The target is a DUF4352 domain-containing protein from Betaproteobacteria: MSRRSLFAGAIACAGLVLASAPRGAMAQTSPEATTTRSTSDRGVTIKVTPKSIGTLDSRWEFTVVLDTHSADLNDDLARSATLATDEGRTFKPVSWEGAPPGGHHREGLLAFDVPAPRPGVIELRIARLGEFAPRIFRWQL

The starting design is a 93-residue minibinder: MSLEEMVNFAVEYLLEEAKKRGVEIDEASLRRLLRANIRYELAVLGDGKGISREELLEILKDEIELFVENPPSAEEMEENARIFYEAFKAALQ

Co-folded model of the target and the binder:
Amino acid sequence: MSRRSLFAGAIACAGLVLASAPRGAMAQTSPEATTTRSTSDRGVTIKVTPKSIGTLDSRWEFTVVLDTHSADLNDDLARSATLATDEGRTFKPVSWEGAPPGGHHREGLLAFDVPAPRPGVIELRIARLGEFAPRIFRWQL
Amino acid sequence: MSLEEMVNFAVEYLLEEAKKRGVEIDEASLRRLLRANIRYELAVLGDGKGISREELLEILKDEIELFVENPPSAEEMEENARIFYEAFKAALQ
């Protein structure tokens, strides 16, 4: 209880300036469900952008870009990704259409069946071999 | 190596190395995280053939550097354990 109250209070206080400035960014929030999220860890950067996650889309698609300067990118994203929703549902990709394993730059589309009913929050979770923390990409819809 | 042998080896290695560098890591949370992660990686991400002690040690040598630089809290480890468990369950459907 008190941690949640202190967290909300502290965020509210710190967020006064952010709310004003990010309110301009929040006023651009109609594209928030399409905002690129990025992680960089162990010399590997992963960027994810929702491409097709609207109410009229027959399939949900995410653009996934992987970049590194040091090692081959051998991820099998159709096996390593999981889409999770705020109601606790999880989905595995139905396809990966992109660069095959290997190389220092990979880009493609990761597709899922449409979560129905439409969730309020989604997380794309990518596990990488040898990483003990998953890569998390989260959107408010 | 069995799953529990791998987990025990990894926990002991990471705790000992963290201690040498003055970093505290909650053992119970680390054990739950590593069990969930290693099970998932072997069953789902791997090629179906286990991992040798030498291969696991190589992974752990890379991982300890990250642990020391940004030590995970017990809460972070427990949440990641839950996420790997959920991913494991989803893959079994």

The site centres on a target loop running from Arg128 to Pro134. Its Phe132 is surrounded by binder residues from helices 2, 3 and 4: Leu34, Asn37, Ile59, Leu60, Glu63, Phe67 and Phe84. Helix 2 also hydrogen-bonds to the loop's backbone and extends to target Arg79 and Ser80. Helix 3 meets target Arg42, while helix 4 lies against target Pro134, Arg125 and Lys92.

All structures and outcomes here are computed predictions, and none has been confirmed by experiment. Each variant is made from the best design so far, the incumbent, and compared with it.

## Variant 1: V44Q/L60M

V44Q/L60M is predicted to impair binding severely. In the incumbent, binder Val44 hydrogen-bonds through its backbone to target Arg79, and binder Leu60 rests against target Phe132. The variant cannot be placed reliably on the target, so its contacts are unknown. Glutamine could make the same backbone bond, which suggests a side-chain effect, but either change could be responsible. Neither is kept.

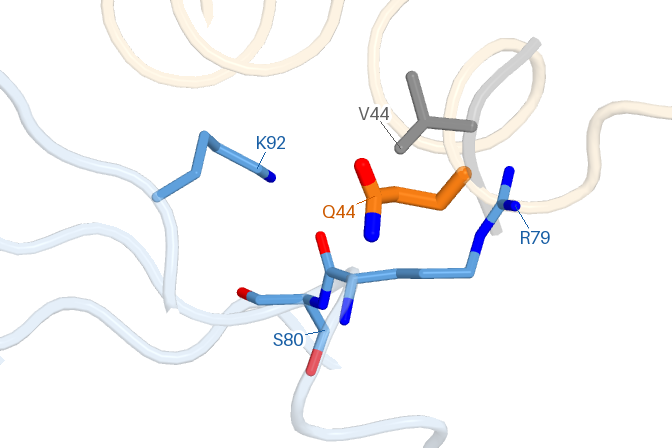
V44Q is shown with target Arg79, Ser80 and Lys92, with the old side chain in gray, the new one in orange and target residues in blue. The close-ups each come from a single predicted structure, whose polar contacts are dashed; a bond that most other predictions lack is treated as absent in the text.

## Variant 2: A81L

A81L ranks far lower than the incumbent. Binder Ala81, in helix 4, has no consistent contact with the target, yet leucine here leaves the complex without a dependable arrangement. Interface contacts do not explain this; the larger side chain may disturb packing between the binder's own helices.

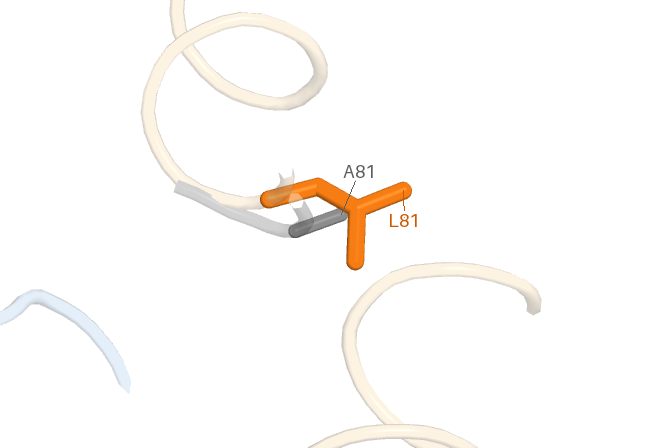
A81L is overlaid on the earlier design's pose, with no target residue near enough to draw.

## Variant 3: N37Q

With N37Q, predicted binding is sharply reduced. Binder Asn37 hydrogen-bonds to the backbone of target Glu131 and leans on Phe132. Glutamine offers the same amide one methylene farther out, but no convincing docked structure emerges. A backbone partner has little freedom to adjust, so the amide may need to sit at just the right distance.

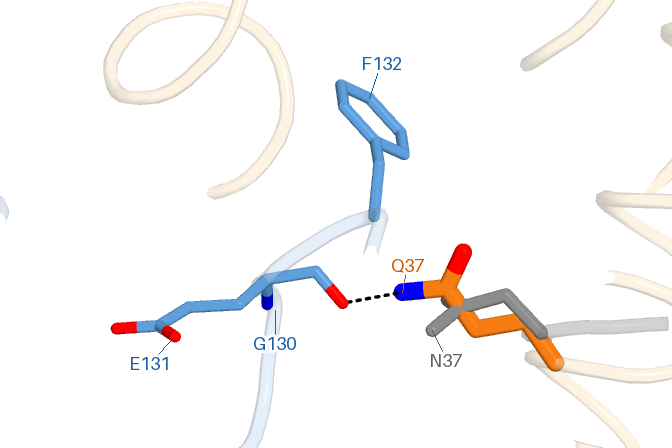
N37Q is shown beside target Gly130, Glu131 and Phe132.

## Variant 4: E63F

E63F underperforms badly in silico, and the starting design remains the incumbent. Binder Glu63 forms a salt bridge with target Arg42 while touching Phe132. Phenylalanine removes the polar partner for that arginine and adds bulk to an already well-filled region. Either could explain the result, though the variant's placement is too uncertain to tell.

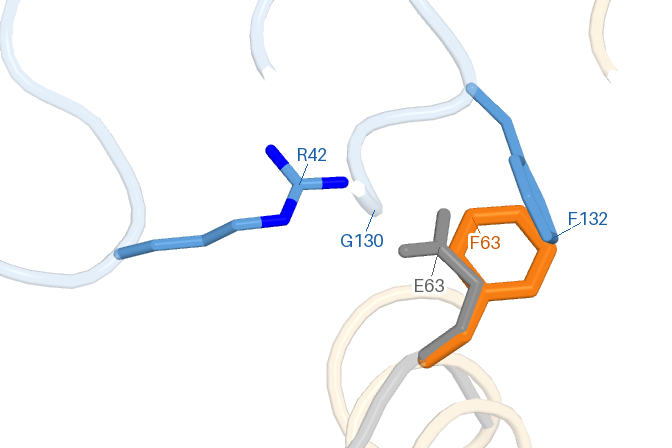
E63F is overlaid on the earlier design's pose, with target Arg42, Gly130 and Phe132.

## Variant 5: A90V

A90V is predicted to boost binding greatly and becomes the incumbent. Near the end of helix 4, binder Ala90 touches only target Lys92; valine keeps that contact and also reaches Thr90 on the adjoining target strand. Its branched, nonpolar side chain plausibly fills space that alanine leaves open. The binder also shifts on the target, so part of the benefit may arise elsewhere.

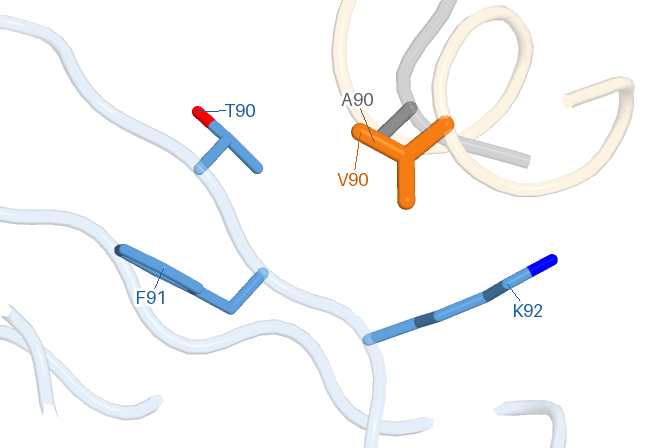
A90V is shown with target Thr90, Phe91 and Lys92.

## Variant 6: E41D/F67M

E41D/F67M ranks higher, and both changes are carried forward. Like the glutamate before it, binder Asp41 lies against target Leu129 and hydrogen-bonds to the backbone of Gly130. Binder Phe67 no longer has a steady target contact in the incumbent, and Met67 makes none either. The pose moves again, perhaps because the shorter acid seats helix 2 differently, but the contacts do not reveal which change helps.

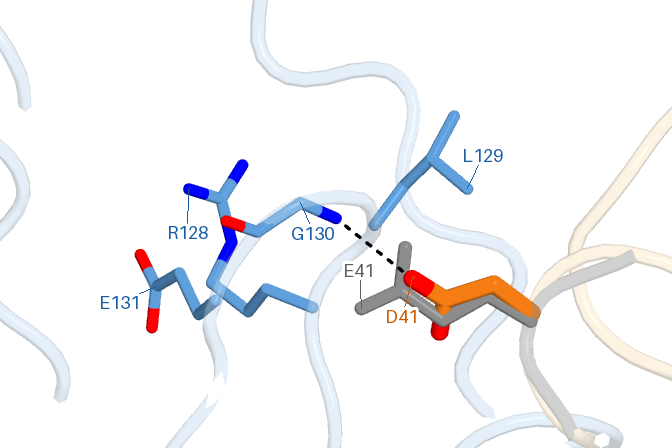
E41D is shown with target Arg128, Leu129, Gly130 and Glu131.

## Variant 7: N37K/L66H

N37K/L66H outperforms the incumbent in silico and replaces it. Binder Lys37 retains the bond to the target's Glu131 backbone and the contact with Phe132, and adds a bond to the Arg128 backbone. Its flexible chain and ammonium group may reach carbonyls in a way glutamine cannot, so length alone is unlikely to explain N37Q.

Binder His66 stays against target Arg42 but lacks leucine's contact with Arg3. Elsewhere, binder Asp62 gains a salt bridge to target Arg42, binder Phe84 reaches target Ala127, and binder Leu60 leaves target Phe132. The credit belongs to the pair.

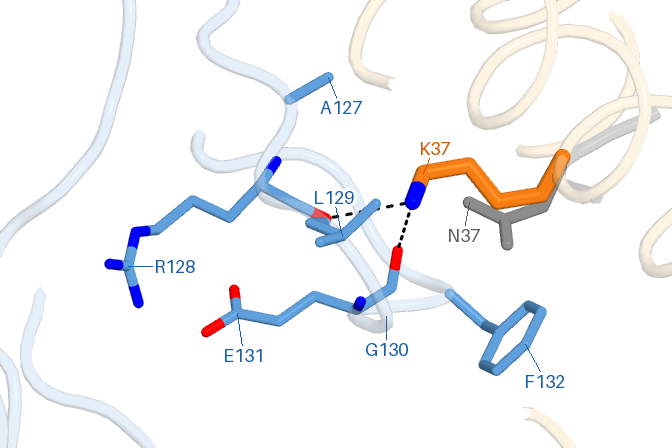
N37K is shown along the target segment from Ala127 to Phe132.

## Variant 8: E63K

E63K is predicted to diminish binding and is dropped. The salt bridge to target Arg42 gives way to a close approach of positive charges. Binder Lys63 still touches target Phe132 and gains a bond to the Gly130 backbone, but binder Lys37 and Ile59 both lose Phe132, and Ile59 also loses Gly130. Repulsion probably loosens the packing around the loop.

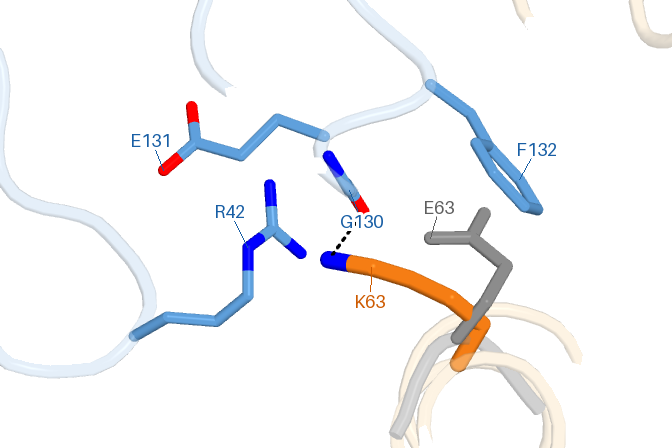
E63K is shown with target Arg42, Gly130, Glu131 and Phe132.

## Variant 9: I38H/D41A

Predicted binding is greatly reduced by I38H/D41A. Binder Ile38 only grazes target Phe132, and His38 has no lasting contact. Binder Ala41 cannot make aspartate's hydrogen bond to target Gly130 and scarcely reaches Leu129.

The effects spread: binder Lys37 loses its bond to target Arg128, and binder Leu45 leaves target Ser80 and Ala127. New contacts from binder Leu33 and Met67 to Phe132, and from binder Tyr40 to Ser80, do not compensate. Loss of the Asp41 anchor is a likely cause, although His38 may contribute.

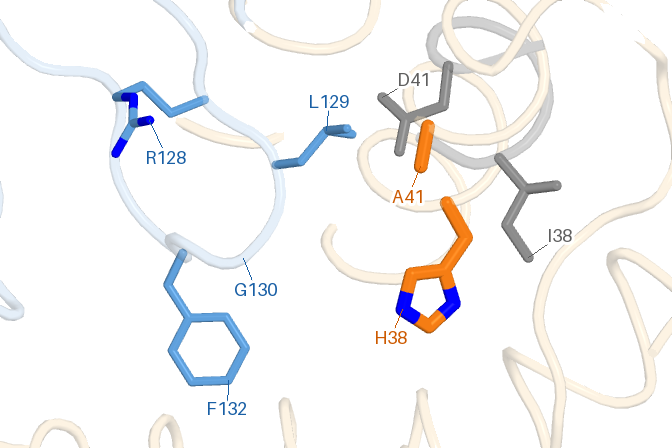
D41A and I38H are shown with target Arg128, Leu129, Gly130 and Phe132.

## Variant 10: V44I/Q93S

V44I/Q93S leaves predicted binding essentially unchanged, so the incumbent stays. Binder Ile44 preserves valine's packing and backbone bond with target Arg79, and binder Ser93 preserves the backbone bond to target Lys92. Both bonds use the binder's main chain, which probably explains why these side chains can be exchanged.

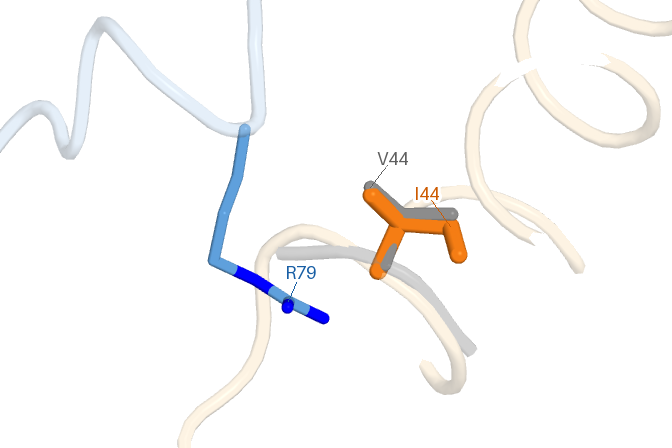
V44I is shown next to target Arg79.

## Variant 11: D62E/E63N

D62E/E63N ranks about level with the incumbent and is not adopted. The salt bridges to target Arg42 disappear, with binder Glu62 only brushing it. Binder Asn63, however, hydrogen-bonds to target Arg42 and the Gly130 backbone while staying against Phe132, which binder Leu60 also regains. A negative charge at position 63 thus seems dispensable when a neutral polar group supplies suitable bonds.

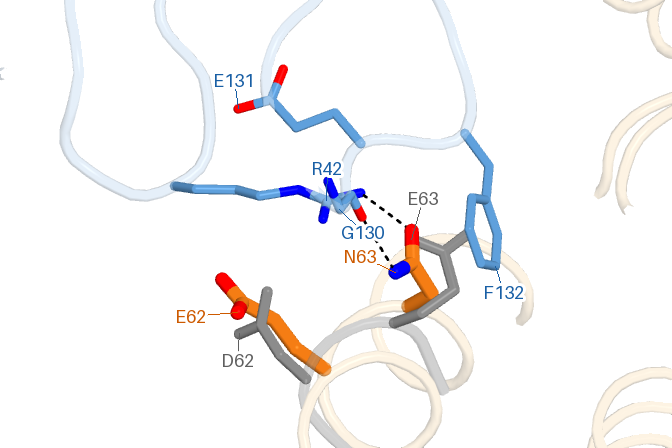
E63N and D62E are shown with target Arg42, Gly130, Glu131 and Phe132.

## Variant 12: A43Q

A43Q makes little difference to predicted binding and is not kept. Binder position 43 has only glancing contact with target Arg79, whether it holds alanine or glutamine. The longer side chain apparently finds room at the edge of the interface, but no useful partner.

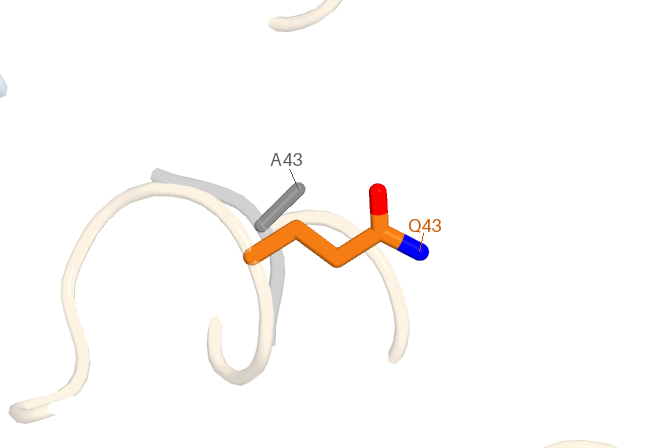
A43Q is shown with no target residue close enough to draw.

## Variant 13: K37Q/Y40D

K37Q/Y40D ranks far lower. In the incumbent, binder Lys37 bonds to the backbone of target Arg128 and Glu131 and touches Phe132, while binder Tyr40 bonds to the target's Arg79 backbone and covers Ala127. The variant has no trustworthy binding geometry. The result echoes N37Q, but replacing an aromatic ring with a short acid could be damaging in itself.

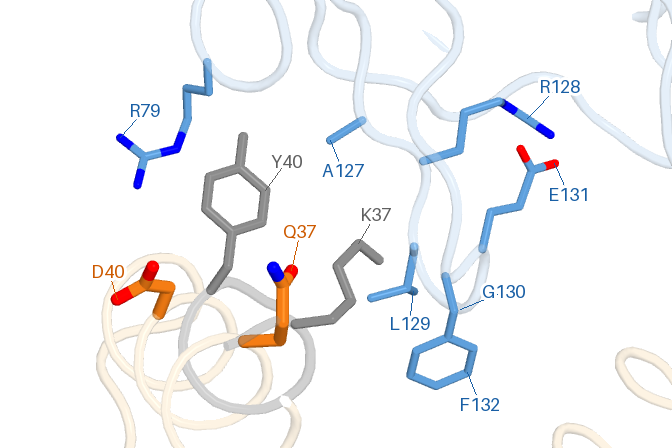
K37Q and Y40D are overlaid on the earlier design's pose, with target Arg79 and Ala127 through Phe132.

## Variant 14: H66Y/N80Y

H66Y/N80Y performs about as well as the incumbent in silico and does not replace it. Binder Tyr66 keeps target Arg42 and adds the target's own Asp41, while binder Tyr80 sits on target Ala133 and Pro134 as asparagine does. Binder Leu60 regains target Phe132, but binder Phe84 loses Ala133. The larger side chains appear to redistribute packing without a net benefit.

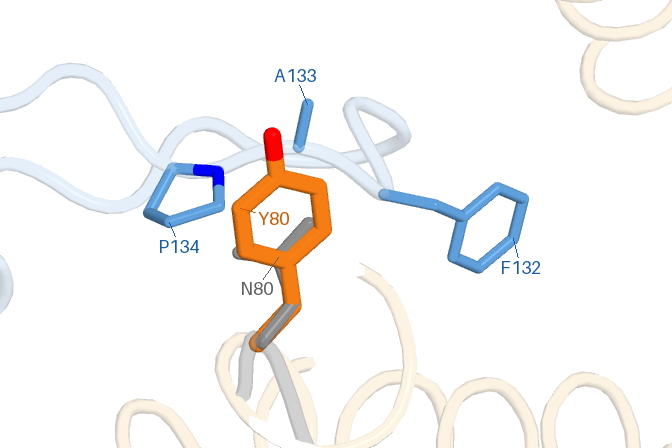
N80Y is shown with target Phe132, Ala133 and Pro134.

## Variant 15: D41H/F84V

D41H/F84V is predicted to impair binding heavily. In the incumbent, binder Asp41 engages target Leu129 and Gly130, and binder Phe84 spans target Ala127, Phe132, Ala133 and Pro134. The variant yields no reliable complex. Histidine may fit poorly against the loop, and valine is probably too small to cover the ring's footprint, but these effects cannot be separated.

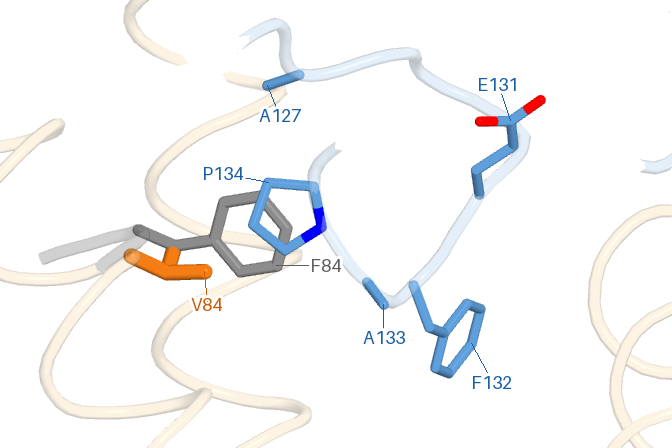
F84V is shown with target Ala127, Glu131, Phe132, Ala133 and Pro134.

## Variant 16: Q93N

With Q93N, predicted binding is about the same, and the incumbent stands. The binder's terminal Gln93 makes a backbone hydrogen bond to target Lys92, whereas Asn93 only skims that residue. The bond seems to contribute little, as might be expected at a mobile chain end.

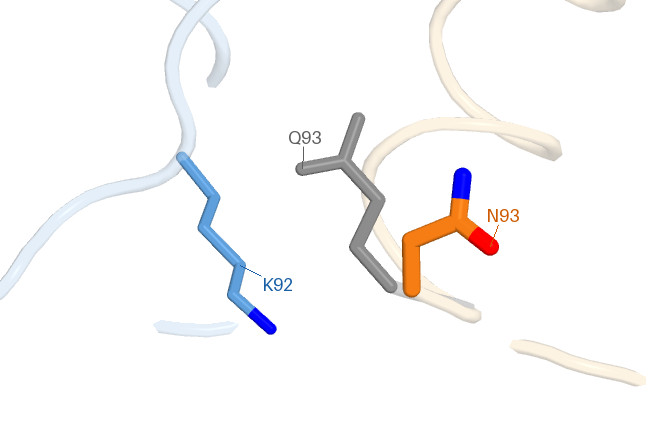
Q93N is shown beside target Lys92.

## The resulting design

The best design is variant 7, which carries N37K/E41D/L66H/F67M/A90V and ranks far higher than the start, with a confidently predicted interface: MSLEEMVNFAVEYLLEEAKKRGVEIDEASLRRLLRAKIRYDLAVLGDGKGISREELLEILKDEIEHMVENPPSAEEMEENARIFYEAFKVALQ

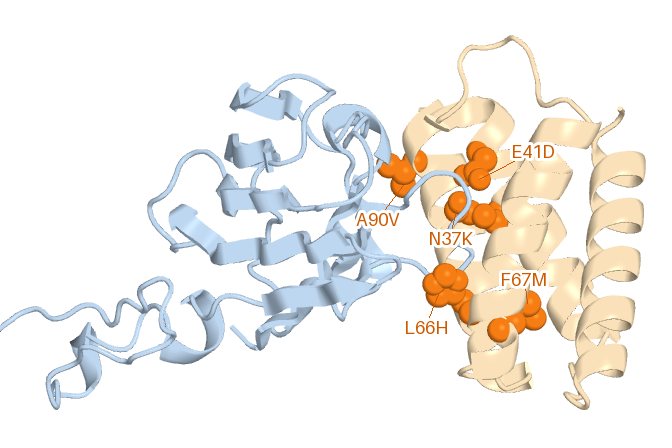
The whole final complex is shown with the target in pale blue, the binder in pale orange and side chains that differ from the start as orange spheres.

## What the target wants

The predictions favor a binder that surrounds target Phe132 with nonpolar surface while hydrogen-bonding to the backbone of the same loop. Binder Leu34, Ile59 and Phe84 supply that surface, with Tyr40, Leu45 and Ile83 extending the packing to either side. The backbone bonds come from lysine at binder position 37 and aspartate at 41, although each arrived alongside another change.

Beside target Arg42, the predictions favor an acid or a neutral hydrogen-bonding side chain at binder position 63. At position 90 they favor the compact, branched valine, the only improvement traced to a single change. Binder positions 43, 44, 62, 66, 80 and 93 each tolerate at least one alternative without a clear gain.

The changes to avoid, on this computed evidence, are glutamine at 37, lysine or phenylalanine at 63, and leucine at 81, even though Ala81 makes no steady target contact. Replacing Tyr40 or Phe84 with something small, removing the acid at 41, and V44Q/L60M also look risky, with the caveat that those losses all come from paired changes.